# Shaping a minibinder against a STAS domain

The target was a STAS domain-containing protein from Plantactinospora.

Target sequence: MVMTAGPLRVDVVERDRPSVTLRLAGDLAFDTSAQLLRAAERLLAEGYCRLRIDLAALRLCDSSGLSALIEVHHAARDAGGWMRPVGPSRPLLGLFARTGLDRVFLLDGTPVGDRATG

Starting binder sequence: MSIAFRILRKNSRKKEKKAHKKYQKALKEAGGDPESAKEIFEEYMKANLEIIKKFVKLLFEHKL

In silico complex, binder last:
């Protein structure tokens, strides 16, 4: 048995159609990102197009994990909704900021840099 | 999702797999040593950041 990635848990913790909250724990990475994609695909097929992805218990997120979040974001938008990460750790929030992903996911509905005085 | 994003993801997948495998192996060999693990994680994320920045650039260019 070769362990190439830590486990990922994906739990549905709240359903209020068209909204749903998924809680992620562990590693969202190359070997585990498909679990998120499958869960999101099922929820979208059930009519949940507003996906909150709770990242508070997420330990690791690599480029495959971020790509999976982008794919979920795209799929939710295609269904007329959105995807938003919720509660990322401080290191993960820094990763989002360094890559610009915090602007893609509409983390709080306030555009980045809209507080410029003019 | 733009066609360009799907192509970029396909082309980067081999690099991602290789980097992830090296990271997991190095963590295993480090045996919980936090200084080694920090260095290994930083190198891993550096490679990932380049890939992710390209994804995000494409998303903004294609309004994803």
């Amino acid at each position: 048995m070769v362990m190439t990635a830590g486990p990922l848990r994906v739990d549905v913790v709240e359903r209020d159609r068209p909204s749903v909250t998924l809680r992620l724990a562990g590693d969202l990475a190359f070997d585990t990102s498909a679990q998120l994609l499958r869960a999101a695909e099922r929820l979208l097929a059930e009519g949940y197009c507003r996906l909150r992805i709770d990242l508070a218990a997420l330990r690791l997120c690599d480029s495959s994990g971020l790509s999976a979040l982008i794919e979920v974001h795209h799929a939710a938008r295609d269904a007329g909704g959105w995807m938003r990460p919720v509660g990322p750790s401080r290191p993960l929030l820094g990763l989002f900021a360094r890559t610009g992903l915090d602007r893609v996911f509409l983390l709080d509905g306030t555009p980045v840099g809209d507080r410029a005085t003019g | 999702m733009s066609i360009a994003f799907r192509i970029l993801r396909k082309n980067s997948r081999k690099k991602e797999k290789k980097a992830h495998k090296k990271y997991q192996k190095a963590l295993k060999e480090a045996g919980g040593d936090p200084e080694s693990a920090k260095e290994i994680f930083e190198e891993y994320m550096k490679a990932n950041l380049e890939i992710i920045k390209k994804f995000v650039k494409l998303l903004f260019e294609h309004k994803l």

Every structure and every effect on binding described here came from computation, not from experiment.

## The two binder helices

The first variant made the change R9L in helix 1, where Arg9 lay against the target's Ser67 and formed a salt bridge with its Glu71. With this change applied, binding was predicted to go down. The variant could not be placed reliably on the target. Leucine cannot pair with a carboxylate, so the starting design may have depended on that salt bridge.

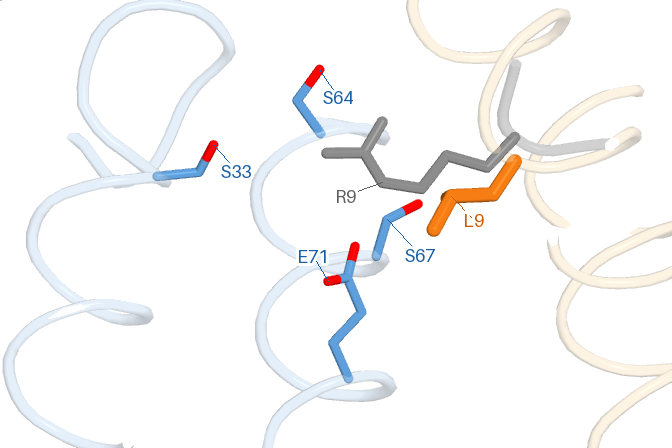
R9L laid onto the earlier pose near target Ser64, Ser67 and Glu71, with the old side chain gray, the new one orange and target residues blue. Each close-up shows one of several predicted models, with close polar atoms joined by dashes; the text follows the consensus of the predictions, so the two can differ.

Y23I replaced a helix 1 tyrosine that had no lasting contact with the target. This variant was predicted to bind more loosely than the running best, still the starting design. No dependable binding position emerged, and the contacts did not explain the loss.

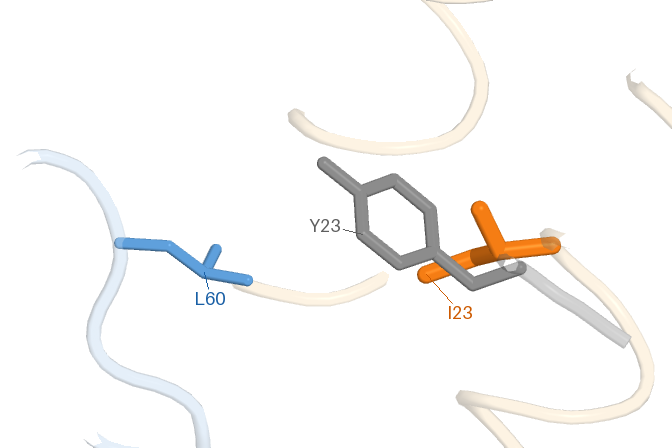
Y23I laid onto the earlier pose, with target Leu60.

L59P and F60R together altered the end of helix 2, where Leu59 rested on the target's Ile70 and Val104, and Phe60 on its Arg103 and Val104. The prediction for the pair was a loss of binding. The geometry of the complex became uncertain. Either change could have been responsible, since proline disrupts helices and arginine would bring a like charge toward target Arg103.

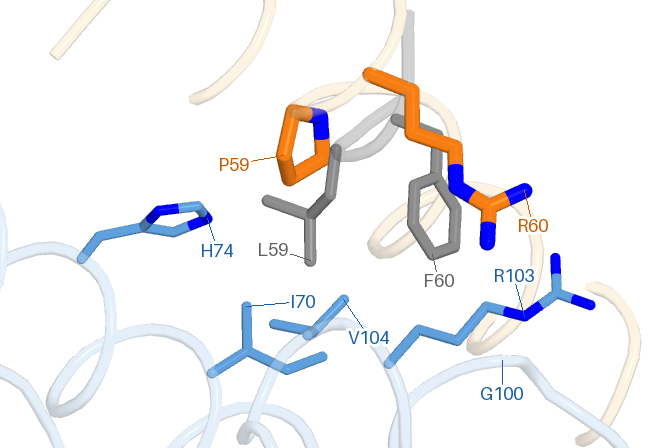
L59P and F60R, with target Ile70, Arg103 and Val104.

E35V changed a glutamate near the start of helix 2 that made no consistent target contact. Predicted binding under this change was greatly improved, and the variant became the running best. Val35 did not engage the target either. Elsewhere, binder Met1 reached target Ala75, binder Glu16 shifted its packing from target Ser63 to Ser64, and binder Tyr44 stopped packing against target Asp62. These shifts did not readily explain so large a gain, which may have come indirectly from the binder's altered charge or conformation.

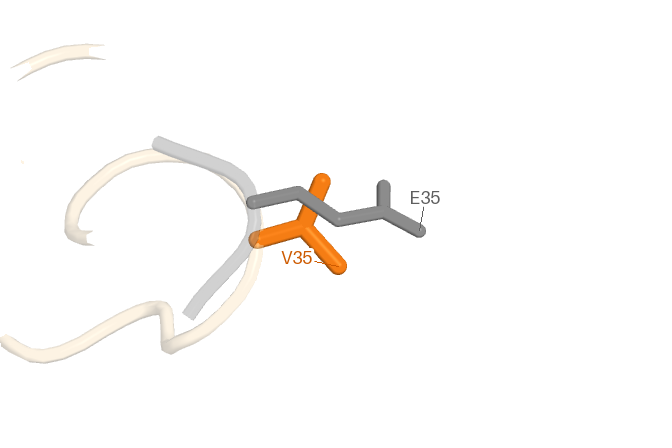
E35V, with the old binder laid onto the new pose and no target residue near enough to draw.

## The Ile70 patch and its surroundings

With E35V carried forward, the next variant combined F5Y and K54E. Phe5 in helix 1 lay against the target's Ile70, Glu71 and His74, while Lys54 in helix 2 had no regular partner. Relative to the running best, predicted binding deteriorated. Tyr5 kept only the contact with His74. Its hydroxyl may have suited the nonpolar Ile70 poorly, but the charge reversal at position 54 could equally have caused the loss.

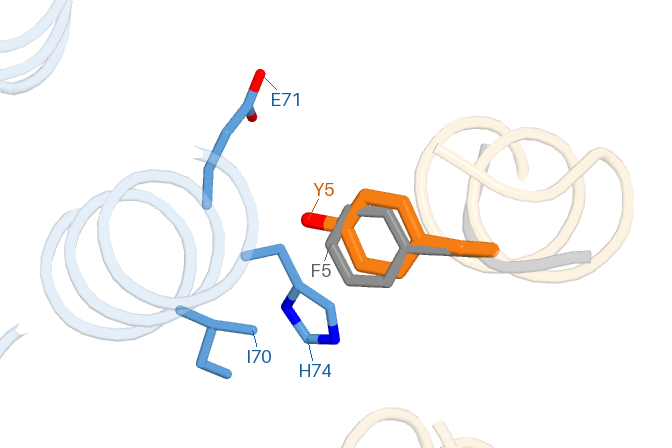
F5Y from the variant with K54E, beside target Ile70, Glu71 and His74.

F5Y was then paired with K46E, changing the same ring and another helix 2 lysine without a lasting target contact. With both applied, binding was predicted to fall sharply. Tyr5 again touched only target His74, and packing was lost between binder Met1 and target Ala75 and between binder Glu16 and target Ser64. Since both variants shared F5Y, the steeper fall suggested that, alongside Tyr5, charge reversal cost more at position 46 than at 54.

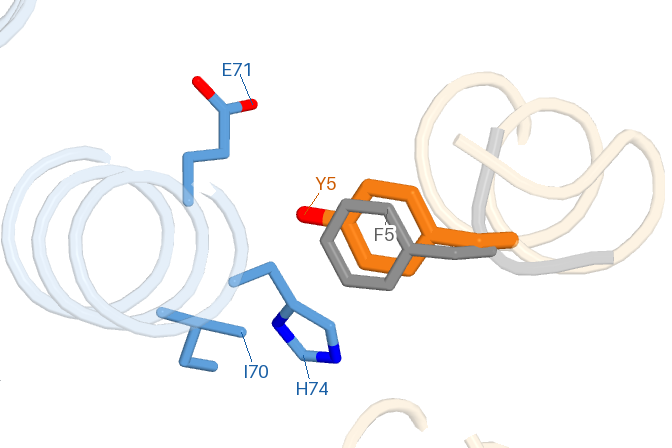
F5Y from the variant with K46E, beside target Ile70, Glu71 and His74.

K17D and K53Y replaced a lysine in each helix: Lys17 lay against the target's Phe30, and Lys53 against its Thr99. This variant was predicted to bind far more loosely. Tyr53 stayed on Thr99 and binder Leu49 gained contact with target Leu95, but Asp17 only grazed Phe30, and binder Glu16 and Asn48 lost contacts along target residues 62 to 64. Aspartate lacks the long aliphatic stem that lysine can lay on a ring, a plausible cause, although the two changes were not separated.

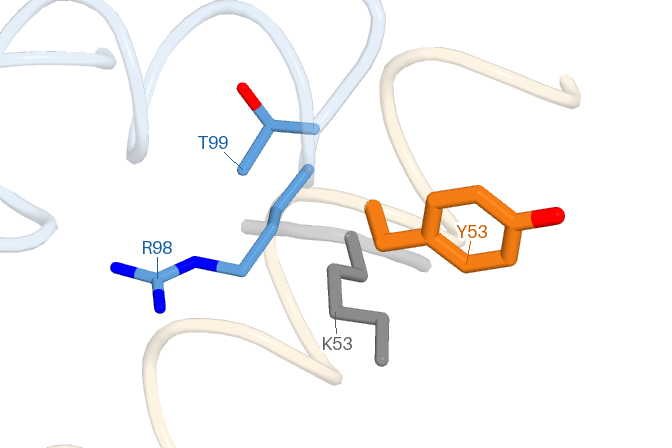
K53Y, with target Arg98 and Thr99.

F5Y was next combined with F60K, altering both the ring on the target's Ile70, Glu71 and His74 and the ring on its Arg103 and Val104. The computed result was a loss of binding. Tyr5 retained only His74, Lys60 found no stable partner, and binder Leu59 left target Ile70. Lysine was probably a poor substitute for a ring between a valine and a positive arginine, though its share of the loss was not isolated.

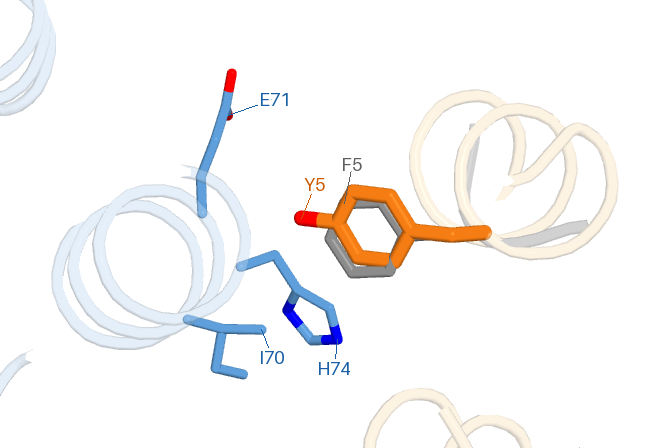
F5Y from the variant with F60K, beside target Ile70, Glu71 and His74.

## Ser63 and the surfaces on either side

N48G removed a side chain from the middle of helix 2. Asn48 had packed against the target's Asp62 and Ser63 and hydrogen bonded to both the backbone and the side chain of that serine. Predicted binding under N48G was improved, and the change joined E35V in the running best.

Gly48 itself only brushed Ser63, but binder Tyr44 now packed against target Asp62, and binder Leu49 against target Leu95 and Thr99. Binder Glu16 and Leu59 lost their packing against target Ser64 and Ile70, respectively. Removing bulk probably let this part of the helix settle closer, which can be worth more than a side chain's own hydrogen bonds.

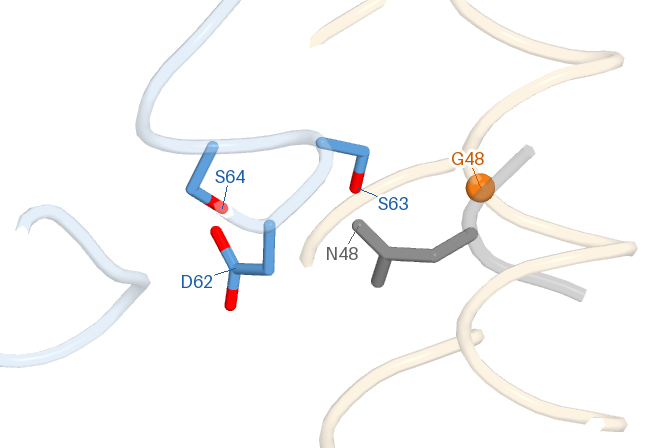
N48G, with target Asp62, Ser63 and Ser64.

I52L and V56S lay further along helix 2. Ile52 sat among the target's Ser63, Leu66, Ser67 and Thr99, and Val56 covered its Gly100 and Leu101. Relative to the running best, predicted binding deteriorated greatly. Leu52 kept the old contacts and added target Ile70, while Ser56 traded its packing for a hydrogen bond to the Thr99 backbone. Binder Glu16 lost its hydrogen bond to target Ser64, and binder Phe41 and Phe60 left target Leu60 and Val104, respectively. Serine may have left a nonpolar patch uncovered, or leucine's different shape may have shifted the helix.

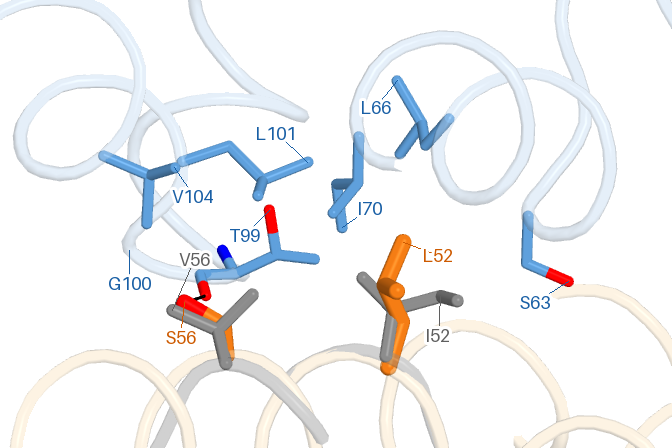
I52L and V56S, with target Ser63, Leu66, Ile70, Thr99, Gly100 and Leu101.

L27M changed a leucine late in helix 1 that only skimmed the target's Thr4. With methionine there, binding was predicted to stay about level, and the change was not kept. Met27 just reached target Met3, so neither side chain seemed to contribute much.

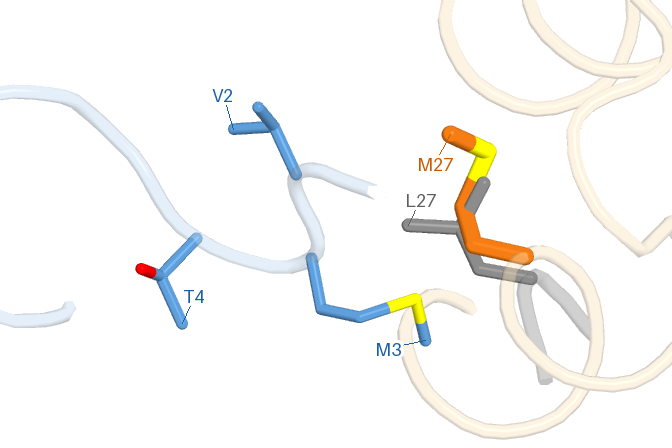
L27M, with target Val2, Met3 and Thr4.

R9L and E16L together removed opposite charges from helix 1. Arg9 packed against and formed a salt bridge with the target's Glu71, and Glu16 hydrogen bonded to its Ser64 and Ser67. This variant was predicted to bind more tightly, and both changes entered the running best.

Leu9 lay against target Glu71 and Leu16 against target Ser63, which now hydrogen bonded to the binder backbone at Gly48 and Leu49. Leucine is cheaper to bury than glutamate and may have helped seat that serine. R9L alone had hurt the starting design, so its effect apparently depended on context, whether E16L or the earlier changes. E16L was never tested alone.

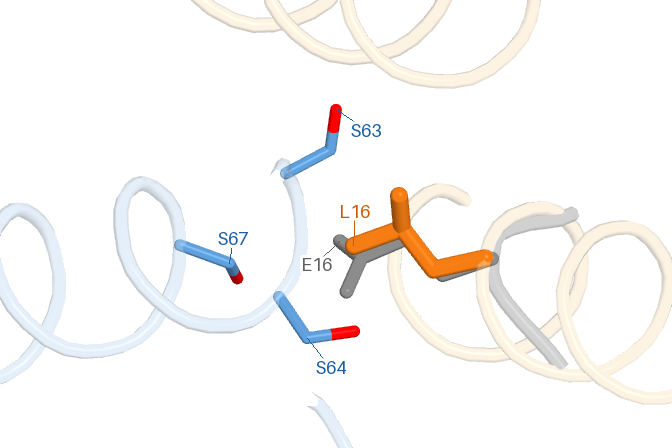
E16L, with target Ser63, Ser64 and Ser67.

L49P replaced the helix 2 leucine whose backbone bonded to the target's Ser63 and whose side chain lay on its Leu95 and Thr99. The prediction was a large loss of binding. Pro49 held no stable contact, and the binder sat differently on the target. Proline lacks an amide hydrogen and bends helices, so it probably spoiled both the backbone fit and the nonpolar packing.

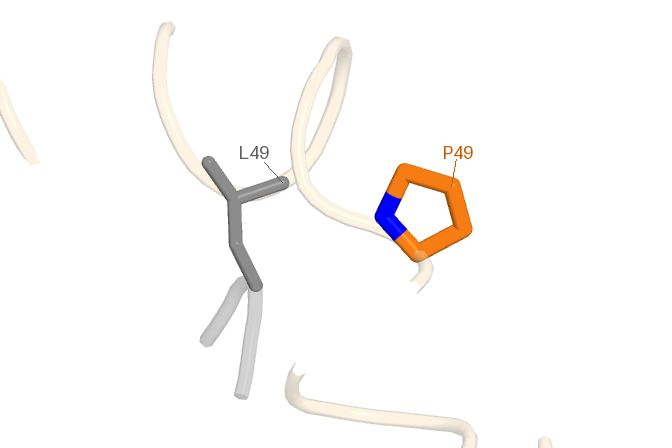
L49P, with the old binder laid onto the new pose and no target residue near enough to draw.

## The rim and the Asp62 loop

F5Y was tried with P34K, at the start of helix 2. Phe5 now touched the target's Ile70 and His74, and Pro34 scarcely reached the target's Met1. Predicted binding under the pair was roughly preserved, and neither change was kept. Tyr5 touched only His74, while Lys34 packed against target Met1. The binder's backbone hydrogen bonds to target Asp78 and Ser63 disappeared. The lysine may have offset these losses, or tyrosine may have cost little in this design.

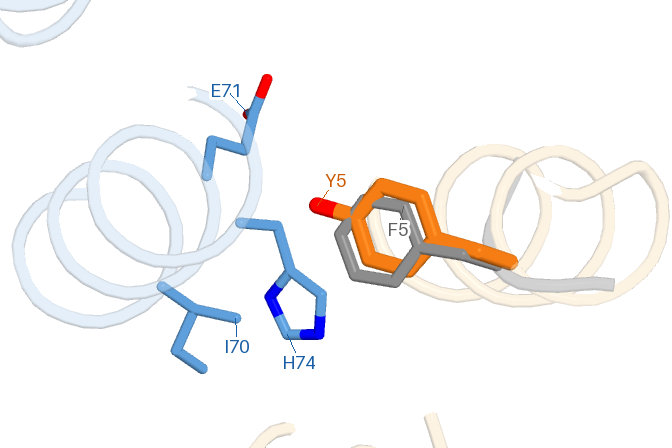
F5Y from the variant with P34K, beside target Ile70, Glu71 and His74.

M1S changed the binder's first residue, whose backbone hydrogen bonded to the target's Asp78. Relative to the running best, predicted binding was essentially unchanged, and methionine stayed. Ser1 had no lasting contact, and binder Leu27 slipped off target Val2, suggesting that these peripheral interactions mattered little.

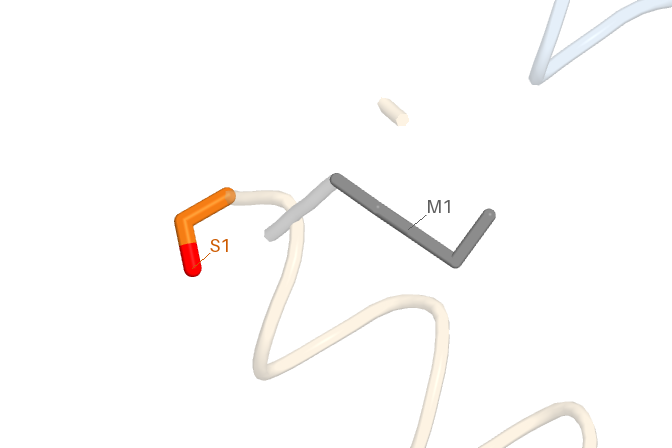
M1S, with the old binder laid onto the new pose and no target residue near enough to draw.

K17F replaced the helix 1 lysine resting on the target's Phe30. With this change applied, binding was expected to stay about the same, and it was not adopted. Phe17 also lay on Phe30, while binder Leu27 again left target Val2. The lysine's stem apparently served about as well as a ring.

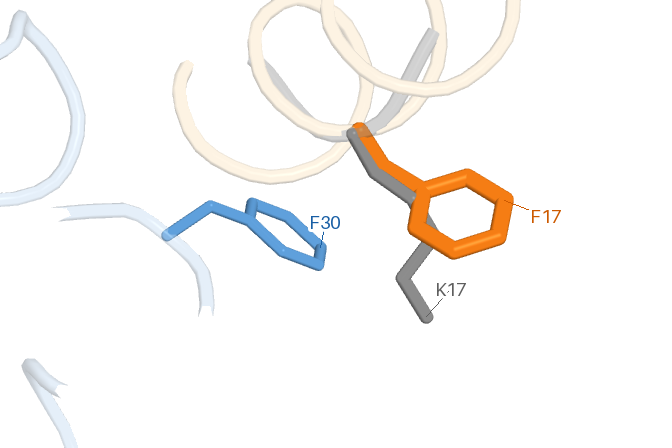
K17F, with target Phe30.

Y44R replaced the helix 2 tyrosine that both packed against and hydrogen bonded to the target's Asp62. The variant was predicted to bind more loosely. Despite its complementary charge, Arg44 bonded to target Ser63 instead of Asp62. That serine lost its bonds to the binder backbone at Gly48 and Leu49, and binder Leu27 left target Val2. Arginine may have competed for the serine while giving up the ring's packing.

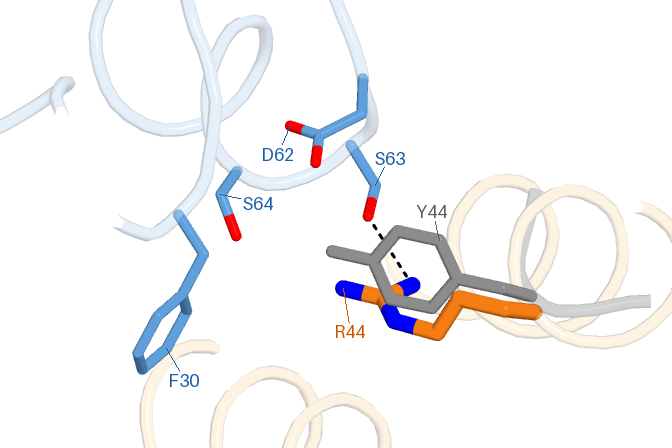
Y44R, with target Phe30, Asp62, Ser63 and Ser64.

H62N altered a histidine at the end of helix 2 that had no regular target partner. The prediction was no appreciable change in binding, and the running best stood. Asn62 found no partner either, and only the contact of binder Leu27 with target Val2 was lost, consistent with position 62 lying outside the interface.

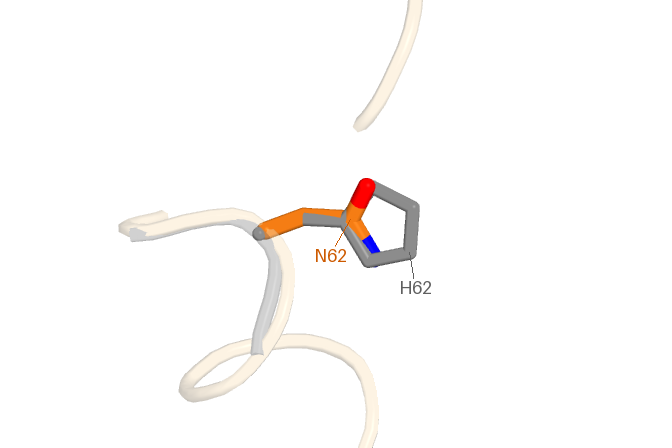
H62N, with no target residue near enough to draw.

## The interface as a whole

The best design overall carried R9L, E16L, E35V and N48G. It was predicted to bind far better than the starting design, and its interface was modelled with confidence.

Final binder sequence: MSIAFRILLKNSRKKLKKAHKKYQKALKEAGGDPVSAKEIFEEYMKAGLEIIKKFVKLLFEHKL

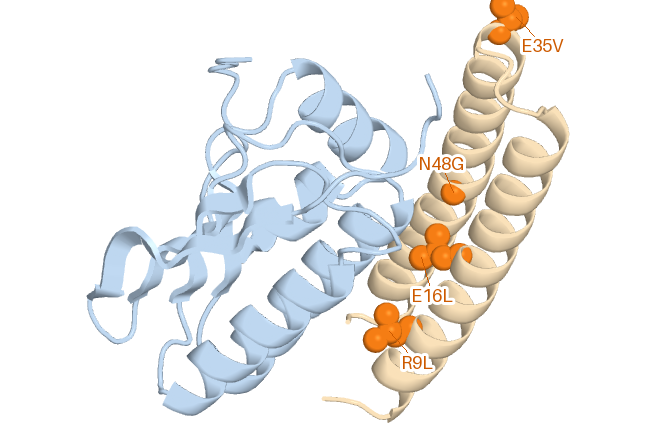
The whole final complex, with the target pale blue, the binder pale orange and the side chains that differ from the start as orange spheres.

The predictions favored a close fit around the target's Ser63. On the binder, this meant glycine at 48, an intact helical backbone at 48 and 49, and tyrosine at 44 against target Asp62. Leucines at 9 and 16 were favored as a pair, with binder Arg13 supplying a salt bridge to target Glu71. Valine was strongly preferred to glutamate at 35, although it made no direct contact.

Nonpolar binder side chains carried much of the remaining modelled interface: Leu49 and Ile52 against the target's Leu95, Leu66 and Thr99, Val56 against its Gly100 and Leu101, Phe5 and Phe55 against its Ile70, and Phe60 against its Arg103 and Val104. Binder position 17 accepted lysine or phenylalanine against target Phe30, and positions 1, 27 and 62 tolerated the changes tried.

The predictions disfavored proline at 49, arginine at 44, isoleucine at 23, and leucine at 9 on its own in the starting design. Less certainly, because the changes came in pairs, they also argued against proline at 59, polar or charged residues at 56 and 60, and acidic replacements for the binder's lysines at 17, 46 and 54.